The target is a GNAT superfamily N-acetyltransferase from Clostridium.

Target sequence: MFSMNEIQYEDLCYLKQKYDLEIELFLYEDISNINEVLYKDTPVGVFIFNKYLNGVLIDYFEIFKKERNKQLGRKFILKLIEDVKEDLKYGEKLIIYLTPLPEKIKFWQSCGFSRRPNDNSMLIYEYVSIKR

Starting antibody Fv, numbered sequentially along each chain: VH: QVQLQQSDAELVKPGASVKISCKASGYTYTNQIMHWAKQKPEQGLEWIGYIDLDDGDTKYNEKFKGKATLTADKSSSTAYMQLNSLTSEDSAVYFCKRSGNPHWGQGTTLTVSS VL: DIQMTQSPASLSVSVGETVTITCRASENIGLALAWYQQKQGKSPQLLVYAANELMDGVPSRFSGSGSGTQYSLKINSLQSEDFGSYYCQHYLRGSRTFGGGTRLEIK

A model of the two together, with the target as the first chain:
Amino acid sequence: MFSMNEIQYEDLCYLKQKYDLEIELFLYEDISNINEVLYKDTPVGVFIFNKYLNGVLIDYFEIFKKERNKQLGRKFILKLIEDVKEDLKYGEKLIIYLTPLPEKIKFWQSCGFSRRPNDNSMLIYEYVSIKR
Amino acid sequence: QVQLQQSDAELVKPGASVKISCKASGYTYTNQIMHWAKQKPEQGLEWIGYIDLDDGDTKYNEKFKGKATLTADKSSSTAYMQLNSLTSEDSAVYFCKRSGNPHWGQGTTLTVSS
Amino acid sequence: DIQMTQSPASLSVSVGETVTITCRASENIGLALAWYQQKQGKSPQLLVYAANELMDGVPSRFSGSGSGTQYSLKINSLQSEDFGSYYCQHYLRGSRTFGGGTRLEIK
């Protein structure tokens, strides 16, 4: 079972040292909405997202090195998307943007993201609720 | 990488106002925040404040409230800093720096001369 | 506001010597500390972020250390290109304060 806890930049710095995160902290010096990702109450990663245009941007996502090869990354993203979809009213949209690392494009596409029409550097997930 | 281009040096009279620009081009990885800093000759760096280019939100160093006004033009990705009621103490080089970008603008020299 | 107290204000040293510059924050800033180098007439250049992370391309003779309120920048085996001014800066919670700077002069 996945959950998230919002954390502060100081906590992100601590996690970087503790879990040898790949995040370049300087790129996120003014960031907000930093989250620790938990699986079965155990910290497994970090997830950063913020408002962007008419949706949200995934600024950063990393599963801890020791927790990799367990499909936790894909499982988390798919679960998050489905949970948000269930809360949408008729006609409401879910729009998610990100700029993938080249080696992660297939990962994100497997989560339902596709190339943005006017910006080949970005992937997008779009959904419009038909639930009445 | 983000490239930052600042407006040209300014020579102005005491009591006047000036508006310095900083145009951002290129891709950003995080937010749209632009910071501003001041450096007087032979002196250190002082942070002035920031503006979010997306929604116009600002934060100021208390020392510069009333002196500096930060604005932005979202469509051109340009930040502006207006300095009011200029005195010789405002003569300095002014830098812009985009959040998440290690490279600063080239600086804009302001000379306030009587 | 968080105050940054940097020392020394200046140093005159010879090539090959080891230099240590210190900064003290008036309150806990954790790892939200950067070190900049500035050559005369140029924009500041980021050397270290997160207190101890070297920017790509910065020579390994530079190192940052510290956490909480006490921080250091160390330059081993000083080279002639290392002269200039050095500044620490906190970047906690969207605000910034620079240290007073250290002018490093080659003897």

All structures and binding effects described here are predicted by a model, and none has been measured experimentally.

## Mutant 1: heavy S99K

Heavy S99K is predicted to diminish binding, so the starting design remains the reference. In CDR-H3, the serine rests against target D30 and hydrogen-bonds to it. Lysine might seem a natural partner for aspartate, but the mutant cannot be placed confidently on the target. The long side chain may not fit where a small hydroxyl does.

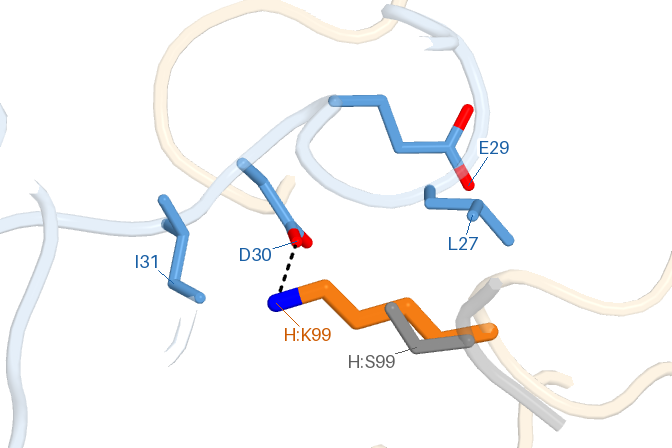
Heavy S99K beside target L27, E29, D30 and I31, with the old side chain gray, the new one orange and the target's residues blue. Throughout, dashed lines are the polar contacts of just the one model drawn; the text counts only contacts that most of the models share.

## Mutant 2: light A32D

With light A32D, the modelled interface deteriorates, and the change is dropped. The CDR-L1 alanine lies against target Y9, whereas the aspartate mutant yields no reliable binding geometry. A carboxylate is plausibly unwelcome between an aromatic ring and the nearby acidic target E10.

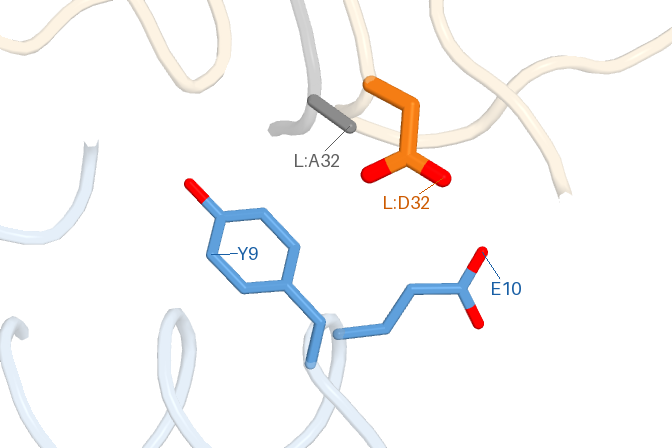
Light A32D with target Y9 and E10.

## Mutant 3: light Y91H

Light Y91H is predicted to boost binding greatly, and this mutant becomes the reference. The CDR-L3 tyrosine hydrogen-bonds to target Y9 and presses against both Y9 and target E29, while the histidine only grazes Y9. Losing contacts does not explain the gain. One possibility is that the shorter side chain lets the surrounding loops settle better.

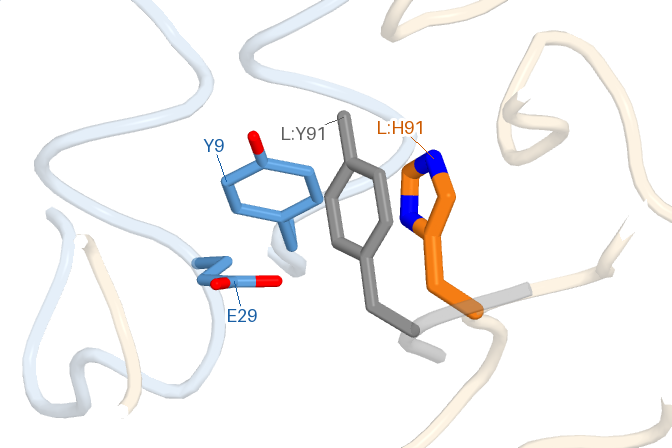
Light Y91H with target Y9 and E29.

## Mutant 4: light E53D

Predicted binding holds steady with light E53D, so the reference keeps glutamate. Either acid at this CDR-L2 position forms a salt bridge with target K16 and touches target L25, which suggests that the charge pair tolerates a shorter reach. Light A50 also gains contact with target C13, without evident benefit.

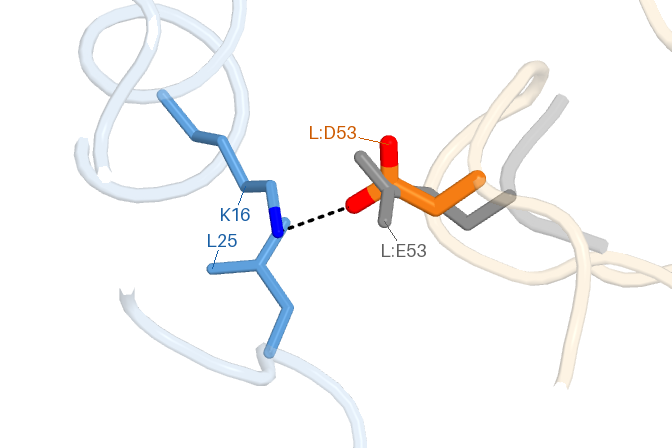
Light E53D with target K16 and L25.

## Mutant 5: heavy N101V

Heavy N101V leaves the modelled interface about as good as before and is not kept. Both asparagine and valine at this CDR-H3 position merely brush target E29. With so little contact, swapping a polar side chain for a nonpolar one seems to matter little.

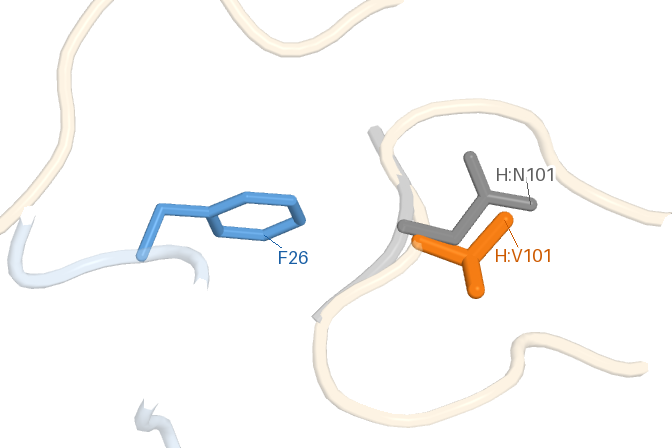
Heavy N101V with target F26.

## Mutant 6: heavy Y29H

No appreciable shift in binding is predicted for heavy Y29H, and the reference stands. Its CDR-H1 tyrosine has no consistent contact with the target. Histidine reaches target Y52, and light L31 picks up target Q17, but these added contacts bring no clear advantage.

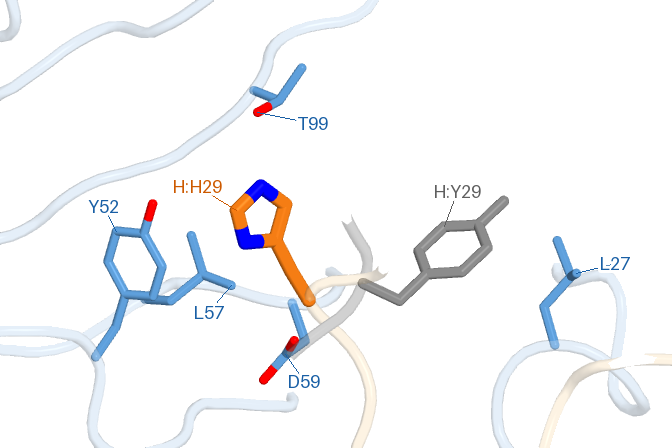
Heavy Y29H with target L27, Y52, L57, D59 and T99.

## Mutant 7: light A32V

The modelled interface improves with light A32V, which joins light Y91H in the reference. Although the alanine touches target Y9 in the starting design, it has no lasting contact once light H91 is present. Valine reaches both Y9 and target E10. Its extra methyl groups probably fill a small gap against this helix without the charge that aspartate brings.

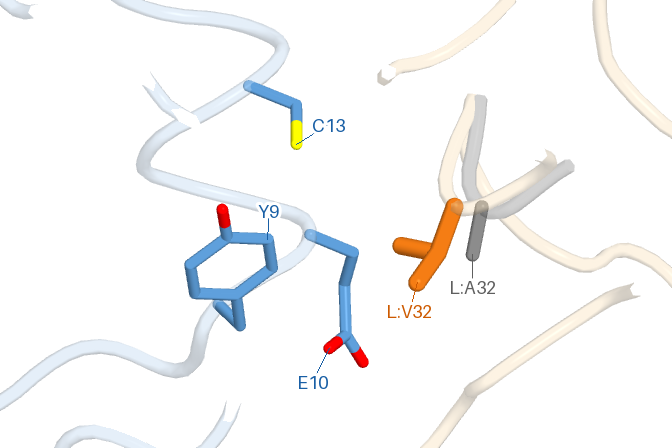
Light A32V with target Y9, E10 and C13.

## Mutant 8: light G30K

Light G30K is predicted to be roughly neutral and is set aside. The CDR-L1 glycine skims target E10 and C13. Lysine lies against E10, and light L46 in the framework gains contact with target F26. No salt bridge forms with E10, which may be why the added positive charge achieves little.

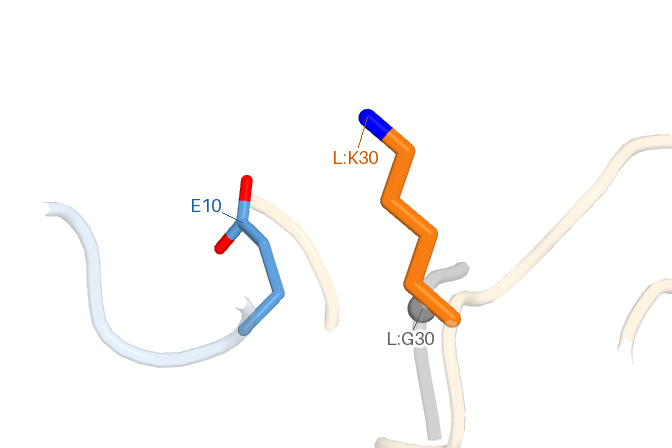
Light G30K with target E10.

## Mutant 9: light L31I

Changing this CDR-L1 residue, light L31I, is predicted to diminish binding, so leucine stays. Both isomers contact target C13 and Q17. Elsewhere, light R93 gains a salt bridge with target E10, light L46 meets target F26, and heavy S99 trades a hydrogen bond to the backbone of target E29 for side-by-side contact. These shifts do not clearly account for the loss, though isoleucine's branch near the backbone may suit the loop less well.

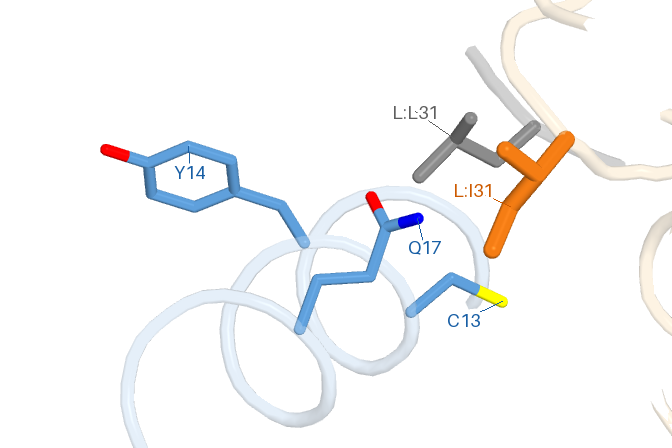
Light L31I with target C13, Y14 and Q17.

## Mutant 10: light V32Y

The modelled interface deteriorates sharply with light V32Y, and valine is retained. Where valine nestles against target Y9 and E10, tyrosine leaves the complex without a dependable predicted arrangement. Together with the alanine and aspartate results, this suggests a pocket with room for a modest nonpolar group but not an aromatic ring.

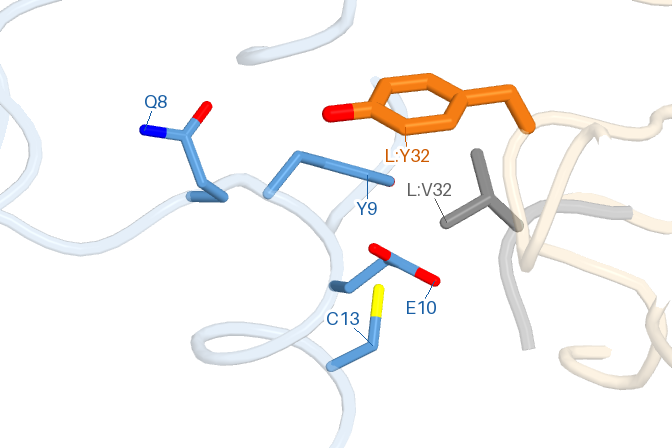
Light V32Y with target Q8, Y9, E10 and C13.

## Mutant 11: light G94K

Light G94K is predicted to boost binding and is carried into the reference. The CDR-L3 glycine hardly reaches target D30, whereas lysine lies along D30 and hydrogen-bonds to target S32. Heavy S99 again exchanges its hydrogen bond to the target E29 backbone for packing against that residue. The gain likely comes from lysine's reach and polar tip. Its charge should also suit this acidic loop, although it forms no salt bridge.

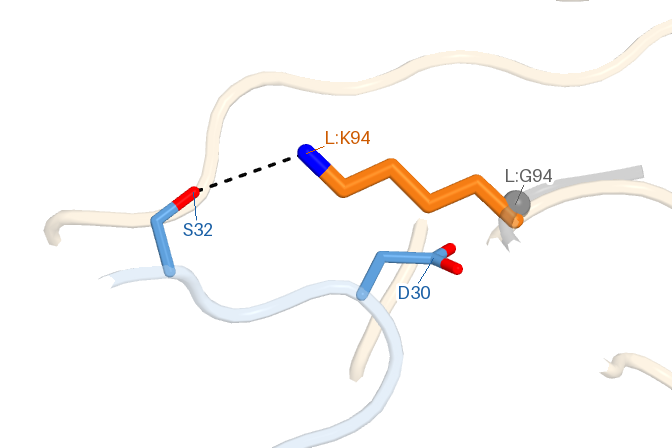
Light G94K with target D30 and S32.

## Mutant 12: light H91F

With light H91F, the modelled interface neither improves nor deteriorates noticeably, so histidine remains. In the current reference, histidine sits against target Y9, and phenylalanine does the same. Light V32 loses its contact with Y9, while light E53 gains a hydrogen bond to the backbone of target L25. Since both rings serve, the earlier gain may owe more to removing tyrosine's hydroxyl than to anything specific to histidine.

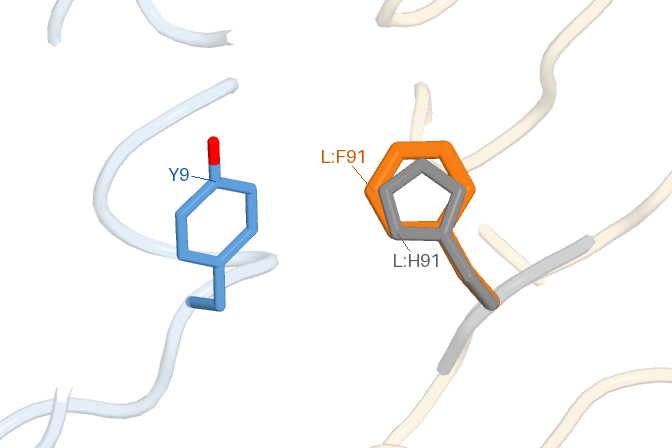
Light H91F with target Y9.

## Mutant 13: heavy S99L

Heavy S99L is predicted to diminish binding severely and is discarded. Serine touches target E29 and D30 and hydrogen-bonds to D30, but leucine keeps only the E29 contact. The disruption spreads: heavy K97 loses its salt bridge with E29, heavy N31 its hydrogen bond to the E29 backbone, and light Y49 its contact with target Y9. Both lysine and leucine fare worse here, suggesting that the site needs a small hydrogen-bonding side chain.

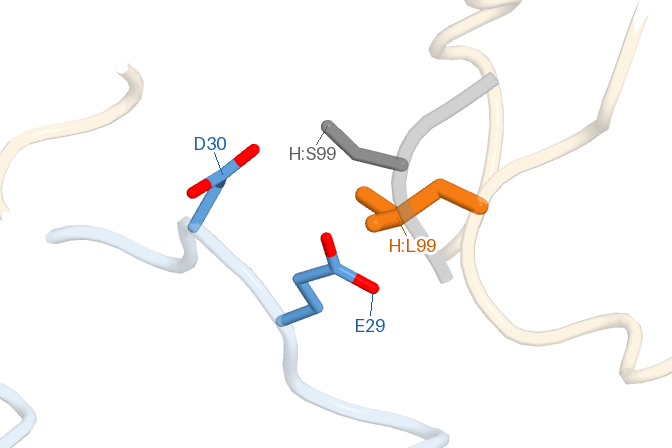
Heavy S99L with target E29 and D30.

## Mutant 14: light I29V

Light I29V makes little difference to predicted binding, and the reference is unchanged. The CDR-L1 isoleucine has only a glancing contact with target E10, and valine has no persistent contact. This position seems to contribute little directly.

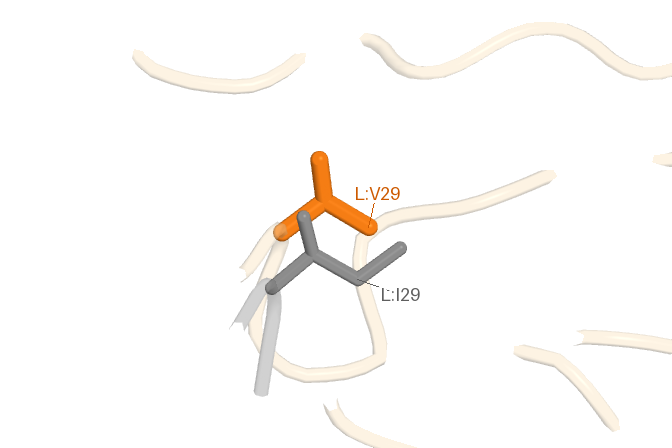
Close-up of light I29V, with no target residue near enough to be drawn.

## What the predictions favor

The best design is mutant 11, which carries light Y91H/A32V/G94K. Its interface is modelled with confidence, and it is predicted to bind far better than the starting design.

Final sequence: VH: QVQLQQSDAELVKPGASVKISCKASGYTYTNQIMHWAKQKPEQGLEWIGYIDLDDGDTKYNEKFKGKATLTADKSSSTAYMQLNSLTSEDSAVYFCKRSGNPHWGQGTTLTVSS VL: DIQMTQSPASLSVSVGETVTITCRASENIGLVLAWYQQKQGKSPQLLVYAANELMDGVPSRFSGSGSGTQYSLKINSLQSEDFGSYYCQHHLRKSRTFGGGTRLEIK

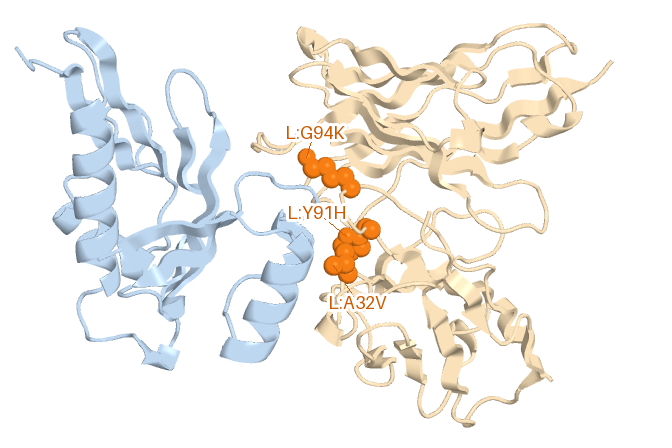
The final complex, with the target pale blue, the binder pale orange and the side chains that differ from the start as orange spheres.

Around the target's acidic E29 and D30, the predictions favor hydrogen-bond donors and well-placed positive charges. Heavy K97 pairs with E29 and light R96 with both acids, while heavy N31, G100, H35 and S99 and light Y49 supply hydrogen bonds. Light K94 extends this network to target S32. Heavy position 99 does best as a small serine, so avoid lysine or leucine there.

Along the target helix bearing Y9, E10 and C13, fit appears to matter most. The predictions favor valine at light 32, histidine or phenylalanine at light 91, and leucine over isoleucine at light 31. Avoid aspartate or tyrosine at light 32, and tyrosine at light 91.

Target L25 and F26 are covered by the nonpolar surfaces of light Y49, A50 and M55 and heavy P102, which remain untested by any change. Target K16 accepts either acid at light 53. The changes tried at heavy 29 and 101 and light 29 and 30 offer no predicted gain, even where they add a contact.